# Side-chain replacements in an antibody Fv directed at a *Sphingobacterium* DUF4377 protein

The starting design was an antibody Fv modelled against a DUF4377 domain-containing protein from *Sphingobacterium*. All structures and binding effects described here were computed, not measured.

Target: MKRLLLAALIGTAALVSFSSCKKEYVTNYLPGVTFNTKVVSSSWGVDKTGYSFSNELDFPELDAKYFDYGHVGVAVSFDNDPNYFINIPSAIGPYNYRVEYKIGKVYLYADYVGSDNKPVRPDNMLVKVTLTDADNGGN

Starting design: VH: EVQLVESGGGLVQPGGSLRLSCAASGFTSTSTYVHWVRQAPGKGLEWVAKIYLSSGTTYYADSVKGRFTISADTSKNTAYLQMNSLRAEDTAVYYCSRTDPSVSDYALVYWGQGTLVTVSS VL: DIQMTQSPSSLSASVGDRVTITCRASQDIGYALAWYQQKPGKAPKLLIYSADLLLSGVPSRFSGSRSGTDFTLTISSLQPEDFATYYCQQEDDDGLVTFGQGTKVEIK

Computed backbone of the complex, before any changes:
């Protein structure tokens, strides 16, 4: 069958493509999920020094699988520049931002490093949390 | 609604022991301190002890160190104050209180109504 | 050990008066100071934390300030419900807590 032998030559390229396409049909996509959470300035707690601010965010989607084997990415956007996200940890204005997390919780910190004697809470922000799966690479 | 309810107060002789309980409801965070604060009749507030619920780390006023033990059972949402070798000067209303992580790690946002401990022969 | 010296121990005032209560720390405590109100037979109630931050739901006539180791609670226009005893509270670097002796605000 010339079309089948041409399909076999094209099909050898297509069978090589089918082997490549079979690799493409058997794909291992790791799904990620993203959440945007509004964090208002008044929701920040302050430590006893008056210079460190904290915010505890509930994320029940951050389960043991994400905690043990996934990645937790966090970025922030401020109301005065809403088309702009900054990945944290990062220095933004007079604050050093950092993130800690455990199963079900994400903790934001803003540590004041400016020269003001009376630091204020961070401004209102949109917090983007991305949870990404990954395979267990073994120990 | 957040609530704290103390119990276990009463009359006890000097040298005796008593265990206070602080039952909590409406709390979802373990990133909080539970405190005991006491007030002798007609006197001011005196801090007694605190525990960080997440780590179990404890702190005591010098006046009670070695005699009192603060503990918590987070599965029951209950904190305890074990008071041993009680003295007359331990007579007070004992308040349970908690911090709120959206406020601060030291300010006492939530208070129970207190339980009376009387140490008298 | 950090000591908190609260003054005055009592004061008399009329509705509408401006009332000022002070606490002095024996050492630098930064902003680690809170103010409480207590009415007879009731538990204390938090008003101010971090020296000058008003807890949500507390009337704006209450304010706090810091100057070095001196801390001030001010009631700008005293109301009938403000007659109570007021306490300051600090926490030191070791996590130990101290209250001031209290200030009783009485009706004149």
């Amino acid at each position: 069958m010339k079309r089948l032998l041409l399909a076999a030559l094209i099909g050898t390229a297509a069978l090589v493509s089918f082997s490549s396409c079979k690799k493409e049909y058997v794909t291992n996509y790791l799904p990620g999920v993203t959440f945007n959470t509004k964090v208002v300035s008044s929701s920040w707690g302050v430590d006893k020094t008056g210079y460190s601010f904290s915010n505890e965010l509930d994320f029940p989607e951050l389960d043991a699988k994400y905690f043990d084997y996934g990645h937790v990415g966090v970025a922030v956007s401020f109301d005065n520049d809403p088309n702009y996200f900054i990945n944290i940890p990062s220095a933004i204005g007079p604050y050093n931002y950092r993130v800690e997390y455990k199963i079900g919780k994400v903790y934001l910190y803003a540590d004041y490093v400016g020269s003001d004697n009376k630091p204020v809470r961070p401004d209102n922000m949109l917090v983007k949390v991305t949870l990404t799966d990954a395979d267990n690479g073994g120990n | 609604e957040v609530q704290l309810v103390e119990s276990g107060g009463g009359l006890v002789q000097p040298g005796g022991s008593l265990r206070l309980s602080c039952a909590a409801s409406g709390f979802t965070s373990t990133s909080t301190y539970v405190h005991w604060v006491r007030q002798a009749p007609g006197k001011g507030l005196e801090w007694v002890a605190k525990i960080y619920l997440s780590s179990g780390t404890t702190y005591y006023a010098d006046s009670v160190k070695g005699r009192f033990t603060i503990s918590a059972d987070t599965s029951k949402n209950t904190a305890y104050l074990q008071m041993n070798s009680l003295r007359a000067e331990d007579t007070a209303v004992y308040y349970c209180s908690r911090t709120d992580p959206s406020v601060s790690d030291y300010a006492l946002v939530y208070w129970g109504q207190g339980t009376l401990v009387t140490v008298s022969s | 050990d950090i000591q908190m010296t609260q003054s005055p121990s009592s004061l008399s005032a009329s509705v509408g008066d401006r009332v000022t209560i002070t606490c002095r720390a024996s050492q630098d405590i930064g902003y680690a100071l809170a103010w409480y109100q207590q009415k007879p037979g009731k538990a204390p109630k938090l008003l101010i934390y971090s020296a000058d931050l008003l807890l949500s739901g507390v009337p704006s006539r209450f304010s706090g300030s810091r100057s070095g180791t001196d801390f001030t609670l001010t009631i700008s226009s005293l109301q009938p419900e403000d007659f109570a005893t007021y306490y300051c509270q600090q926490e030191d670097d070791d996590g130990l807590v101290t209250f001031g002796q209290g200030t009783k605000v009485e009706i004149k």

Numbering runs sequentially along each chain; H: and L: mark the heavy and light chains, and target residues carry no prefix.

The Fv sat mainly on the loop around Lys48. H:Val103 hydrogen-bonded to Val46 backbone to backbone, while Lys48 packed against H:Tyr106, formed a salt bridge with L:Glu91 and hydrogen-bonded to L:Ala32 and L:Asp92. On one flank H:Ser29 and H:Ser31 reached Glu56; on the other, L:Asp52 met Lys118 and L:Tyr49 met Arg121. Each trial was compared with its parent, the best design up to that point.

## Trial 1: L:tyrosine 31 to threonine, L:aspartate 52 to glutamate

L:Tyr31 packed against Lys118, and L:Asp52 paired with its charge. The variant was predicted to bind far more weakly and was discarded. It could not be placed confidently on the target. Since glutamate kept the charge, the lost ring or the longer acid may have been responsible.

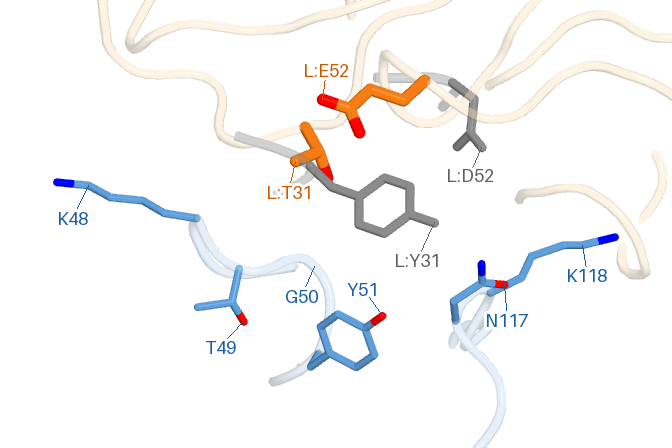
L:Tyr31 to threonine and L:Asp52 to glutamate near Lys48 and Lys118, with old side chains gray, new ones orange and target residues blue. Only one of the repeated predictions is pictured each time, with dashes for its possible hydrogen bonds; only those that persist from model to model count as bonds in the text.

## Trial 2: H:serine 29 to alanine, L:alanine 32 to serine

H:Ser29 hydrogen-bonded to Glu56, and L:Ala32 lay against Lys48. This pair came out behind in the prediction and was dropped. No reliable pose emerged; removing one bonding hydroxyl and adding another in close quarters could each have contributed.

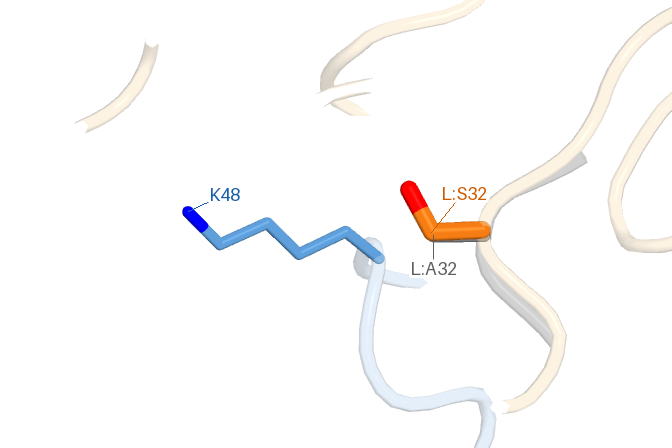
L:Ala32 to serine beside Lys48.

## Trial 3: H:serine 55 to aspartate, H:serine 102 to glycine

H:Ser55 had no stable contact, while H:Ser102 grazed Ser42 through Gly45 and Arg121. The replacements were predicted to strengthen binding, and both entered the parent. H:Asp55 stayed clear of the target and H:Gly102 still skimmed Ser42 through Gly45, so contacts did not explain the gain. Glycine may have eased a close backbone approach.

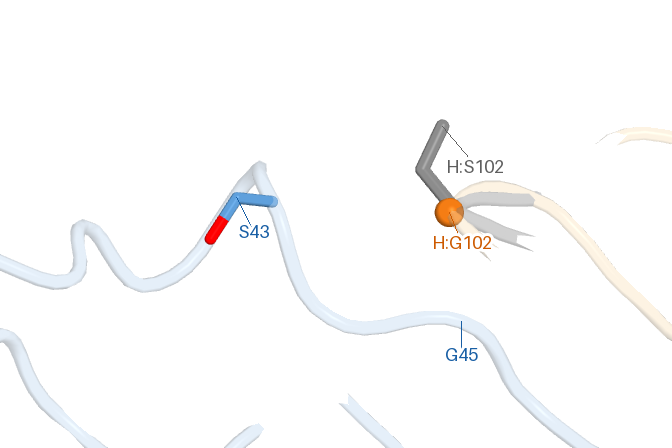
H:Ser102 to glycine near Ser43 and Gly45.

## Trial 4: H:tyrosine 106 to serine, L:tyrosine 31 to glutamate, L:serine 50 to aspartate

H:Tyr106 rested on Lys48, L:Tyr31 on Asn117 and Lys118, and L:Ser50 made a backbone hydrogen bond to Lys118. A much weaker binder was expected, so the parent stood. The variant's placement was uncertain, and added acids near the lysines apparently could not compensate for two lost rings.

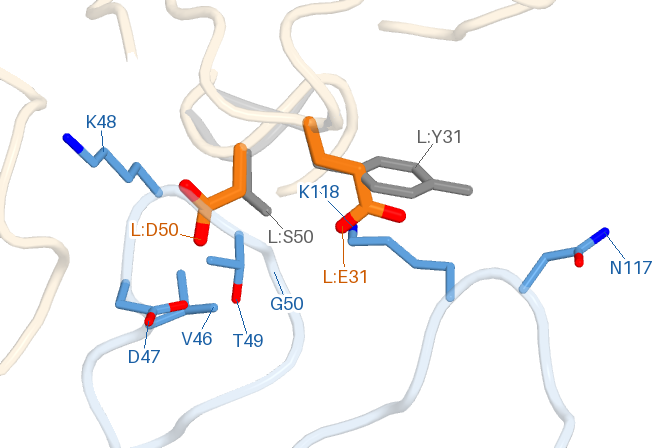
L:Tyr31 to glutamate and L:Ser50 to aspartate near Lys48 and Lys118, overlaid on the parent's pose.

## Trial 5: H:tyrosine 106 to histidine, L:aspartate 52 to phenylalanine, L:leucine 53 to tyrosine, L:glutamate 91 to aspartate

H:Tyr106 and L:Glu91 held Lys48, L:Asp52 paired with Lys118, and L:Leu53 brushed Val46, Lys118 and Arg121. The set fell far behind in the prediction and was abandoned. It gave no dependable pose. Shortening two partners of Lys48 may have loosened the hold on it, though no replacement was tested alone.

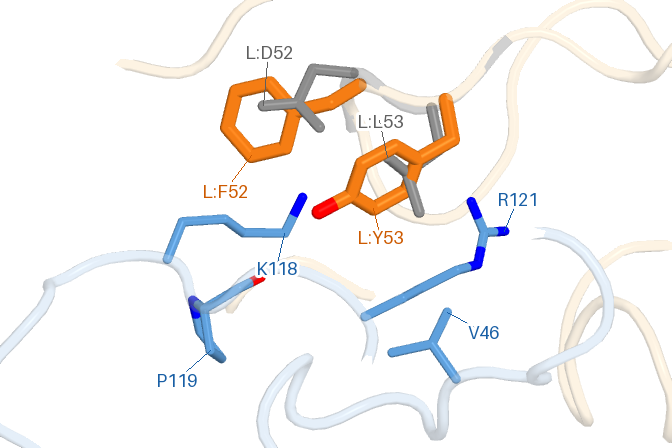
L:Leu53 to tyrosine and L:Asp52 to phenylalanine near Val46 and Lys118, overlaid on the parent's pose.

## Trial 6: H:serine 31 to glycine, H:glycine 102 to aspartate, L:serine 50 to valine

H:Ser31 bonded to Glu56, H:Gly102 skimmed Ser42 through Gly45, and L:Ser50 bonded to Lys118 through backbone. Together the replacements were predicted to weaken binding greatly, and none was kept. The binding mode was unresolved. Possibly Glu56 lost a hydrogen-bond donor while gaining a repelling acid nearby.

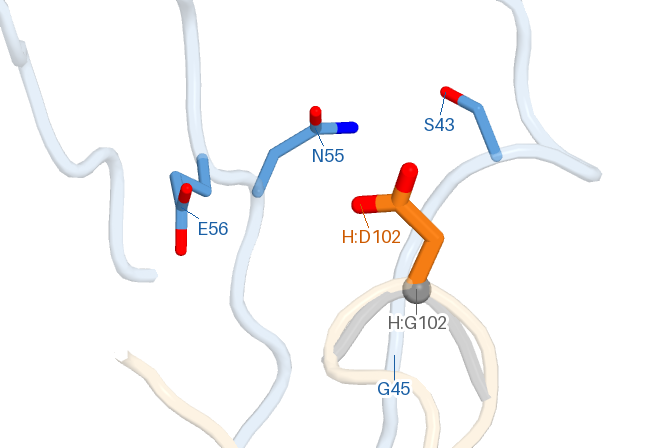
H:Gly102 to aspartate near Ser43, Gly45, Asn55 and Glu56.

## Trial 7: H:threonine 30 to glycine, H:serine 31 to asparagine, H:serine 104 to valine, L:isoleucine 29 to alanine

H:Thr30 hydrogen-bonded to the target's Lys102 and H:Ser31 to Glu56; H:Ser104 lay on Val46, and L:Ile29 grazed Lys48. The prediction put this variant far behind, leaving the parent unchanged. No trustworthy complex resulted, perhaps because two neighbouring hydrogen bonds were disturbed at once.

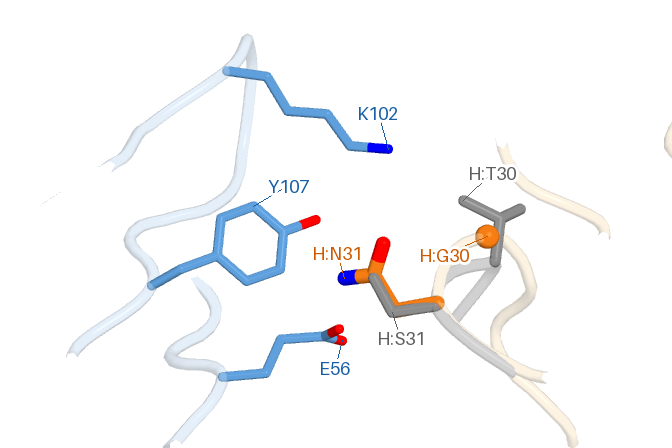
H:Ser31 to asparagine and H:Thr30 to glycine near target Glu56, Lys102 and Tyr107, overlaid on the parent's pose.

## Trial 8: L:glycine 30 to glutamate, L:aspartate 52 to arginine, L:leucine 53 to tyrosine

L:Gly30 made no lasting contact, L:Asp52 formed its salt bridge with Lys118, and L:Leu53 lightly touched Val46, Lys118 and Arg121. Predicted to bind more tightly, this variant became the parent.

L:Glu30 packed on Thr49. L:Arg52 hydrogen-bonded to the backbones of Gly50 and Asn117, lay against Gly50 and Lys118, and made a backbone hydrogen bond to Lys118. L:Tyr53 covered Val46, Lys118 and Pro119, bonding to the proline's backbone. L:Tyr31 gained a backbone bond with Lys48 and packing on Thr49 and Gly50, while H:Ser29, H:Ser104 and H:Asp105 lost their holds on Glu56, Val46 and Asp47, respectively.

Long side chains reaching exposed backbone probably outweighed the lost salt bridge. L:Tyr53 had also appeared in trial 5, so it did not guarantee a gain.

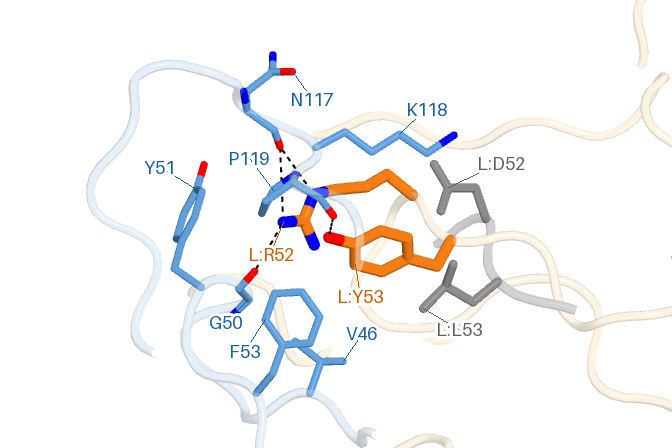
L:Asp52 to arginine and L:Leu53 to tyrosine among Val46, Gly50, Asn117, Lys118 and Pro119.

## Trial 9: H:serine 31 to glycine, L:tyrosine 49 to asparagine, L:arginine 52 to glycine

H:Ser31 bonded to Glu56, the framework residue L:Tyr49 engaged Val46 and Arg121, and L:Arg52 bridged Gly50 and Asn117. Binding was predicted to weaken sharply, and the parent was retained. The variant lacked a credible pose, plausibly because smaller residues could not reach these partners.

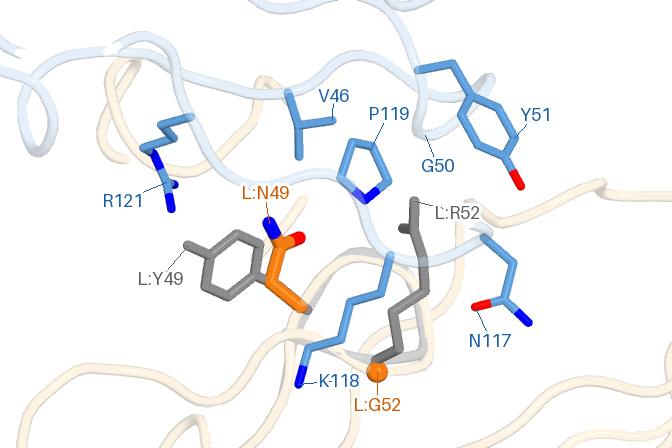
L:Arg52 to glycine and L:Tyr49 to asparagine near Val46, Gly50, Asn117 and Arg121, overlaid on the parent's pose.

## Trial 10: H:serine 104 to tyrosine, L:aspartate 92 to tyrosine

H:Ser104 by now only brushed Val46, and L:Asp92 made a backbone hydrogen bond to Lys48. The double tyrosine variant was expected to be a far weaker binder and went no further. Its position was poorly defined; the rings may have crowded the Lys48 loop.

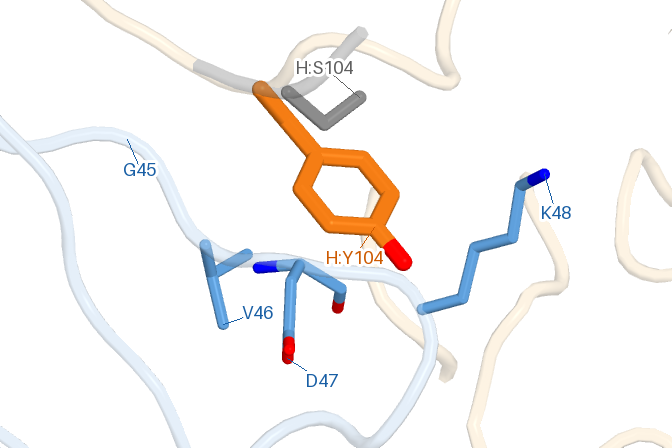
H:Ser104 to tyrosine beside Gly45 through Lys48, overlaid on the parent's pose.

## Trial 11: L:glutamate 30 to tyrosine, L:glutamate 91 to tryptophan

L:Glu30 lay on Thr49, and L:Glu91 supplied the salt bridge to Lys48. These replacements came out far behind in the prediction and were rejected. No convincing pose was found. Tryptophan probably put bulk where the lysine had been met by an opposite charge.

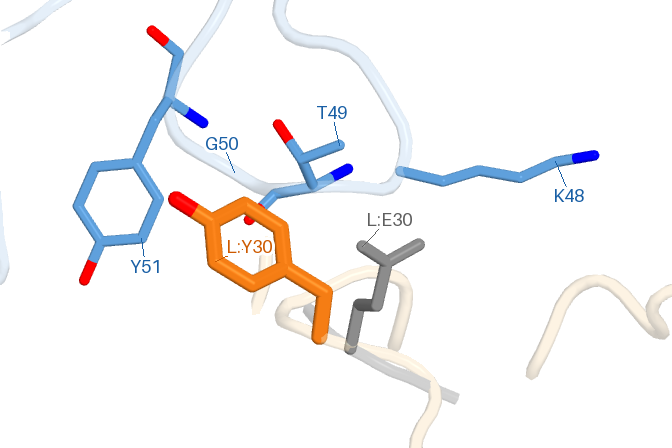
L:Glu30 to tyrosine beside Lys48 through Tyr51, overlaid on the parent's pose.

## Trial 12: H:threonine 32 to serine, H:threonine 57 to aspartate, H:proline 101 to lysine, H:leucine 108 to methionine

Only H:Pro101 touched the target, grazing Ser43 through Gly45. The variant came out ahead in the prediction, and all four replacements were carried forward. H:Lys101 packed against Glu56 and formed a salt bridge with it, while the others remained out of steady contact. That charge pair was the likeliest cause, although it was not isolated.

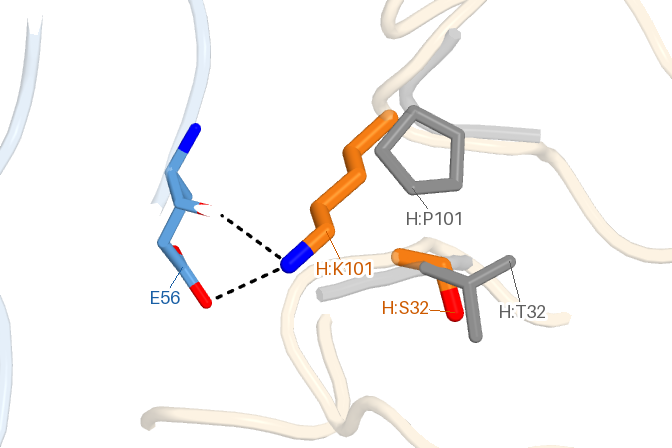
H:Pro101 to lysine and H:Thr32 to serine, with Glu56.

## Trial 13: H:serine 31 to arginine, L:tyrosine 31 to isoleucine, L:tyrosine 53 to histidine

H:Ser31 bonded to Glu56. L:Tyr31 lay along Thr49 through Tyr51, hydrogen-bonding to Lys48 and Tyr51, while L:Tyr53 contacted Phe53, Lys118 and Pro119. Much weaker binding was predicted, so the parent remained. The variant could not be positioned reliably, perhaps because neither isoleucine nor histidine reproduced tyrosine's broad ring and distant hydroxyl.

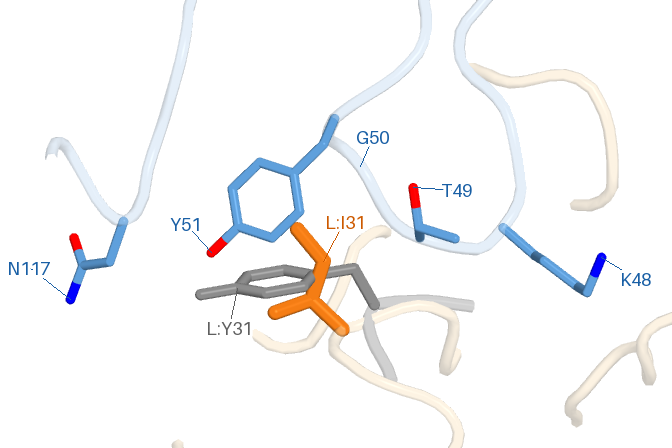
L:Tyr31 to isoleucine near Lys48 through Tyr51 and Asn117.

## Trial 14: H:glycine 102 to alanine, H:valine 103 to serine, H:aspartate 105 to glycine

H:Gly102 skimmed Ser42 through Gly45, H:Val103 paired with the Val46 backbone, and H:Asp105 brushed Val46 and Lys48. The trio was predicted to weaken binding severely and was set aside. Its pose was indeterminate. Serine could in principle keep the backbone bond, so altered CDR-H3 shape seemed a possible cause.

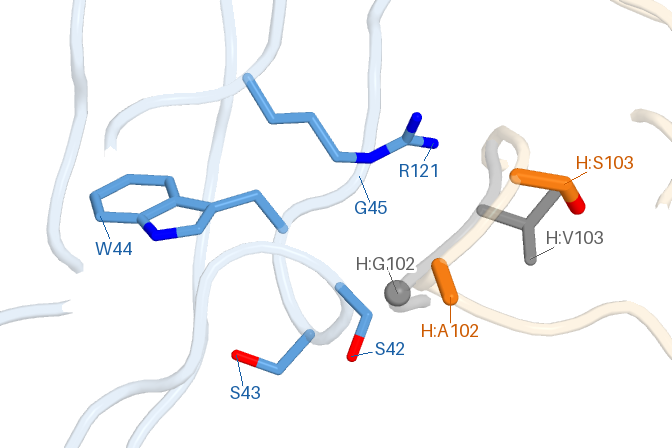
H:Gly102 to alanine and H:Val103 to serine near Ser42 through Gly45 and Arg121.

## Trial 15: H:threonine 28 to histidine, L:tyrosine 31 to tryptophan, L:tyrosine 49 to glutamate, L:glycine 95 to aspartate

H:Thr28 had no steady partner, L:Tyr31 lined Lys48 through Tyr51, L:Tyr49 engaged Val46 and Arg121, and L:Gly95 grazed Lys48. The variant was expected to be a much weaker binder and was not adopted. No firm pose was obtained. Tryptophan may have fitted poorly, and glutamate, though complementary to Arg121, offered no ring for packing.

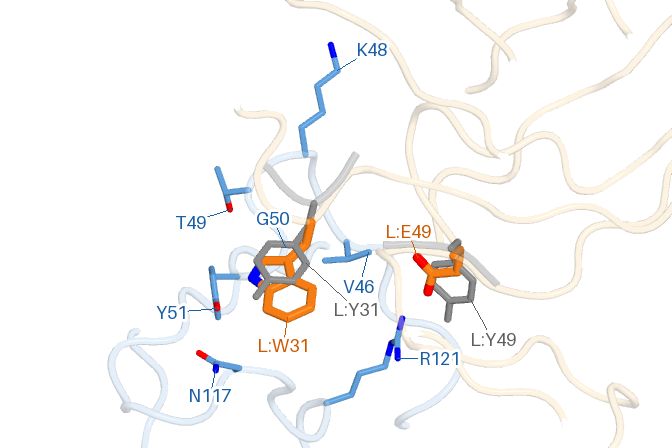
L:Tyr31 to tryptophan and L:Tyr49 to glutamate near Val46, Tyr51 and Arg121, overlaid on the parent's pose.

## The final design and the target's preferences

The best design combined the replacements from trials 3, 8 and 12. It was predicted to bind far more tightly than the start, with a moderately confident interface.

Final design: VH: EVQLVESGGGLVQPGGSLRLSCAASGFTSTSSYVHWVRQAPGKGLEWVAKIYLSDGDTYYADSVKGRFTISADTSKNTAYLQMNSLRAEDTAVYYCSRTDKGVSDYAMVYWGQGTLVTVSS VL: DIQMTQSPSSLSASVGDRVTITCRASQDIEYALAWYQQKPGKAPKLLIYSARYLLSGVPSRFSGSRSGTDFTLTISSLQPEDFATYYCQQEDDDGLVTFGQGTKVEIK

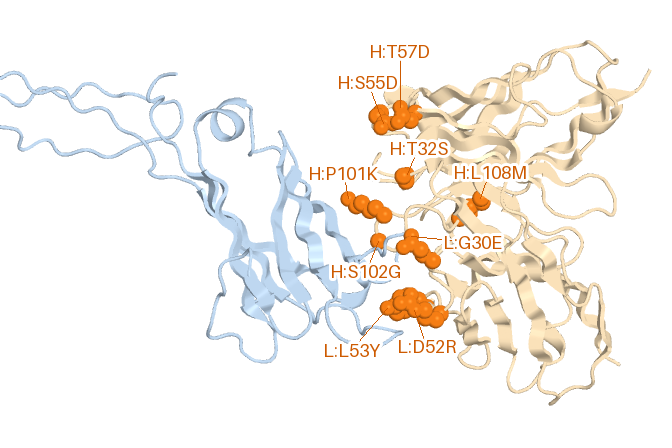
The final complex, with the target pale blue, the binder pale orange and side chains differing from the start as orange spheres.

Because replacements always came in groups, preferences at single positions remain inferences. The predictions favored enclosing Lys48 with an acid at L:Glu91, a ring at H:Tyr106, a small residue at L:Ala32 and a backbone bond involving L:Asp92. They favored tyrosines at L:31, L:49 and L:53 for combined packing and hydrogen bonding, a long donor at L:Arg52 for exposed target backbone, and L:Glu30 against Thr49. Glu56 was best met by the small hydroxyl of H:Ser31 and the positive charge of H:Lys101, with H:Gly102 and H:Val103 following the target backbone toward Val46.

The predictions disfavored sets that replaced the contacting tyrosines, shortened or removed the L:Glu91 acid, exchanged H:Ser31, restored a side chain at H:102, or added bulk at H:104 and L:92. Acids placed near the target's basic residues did not make up for lost packing.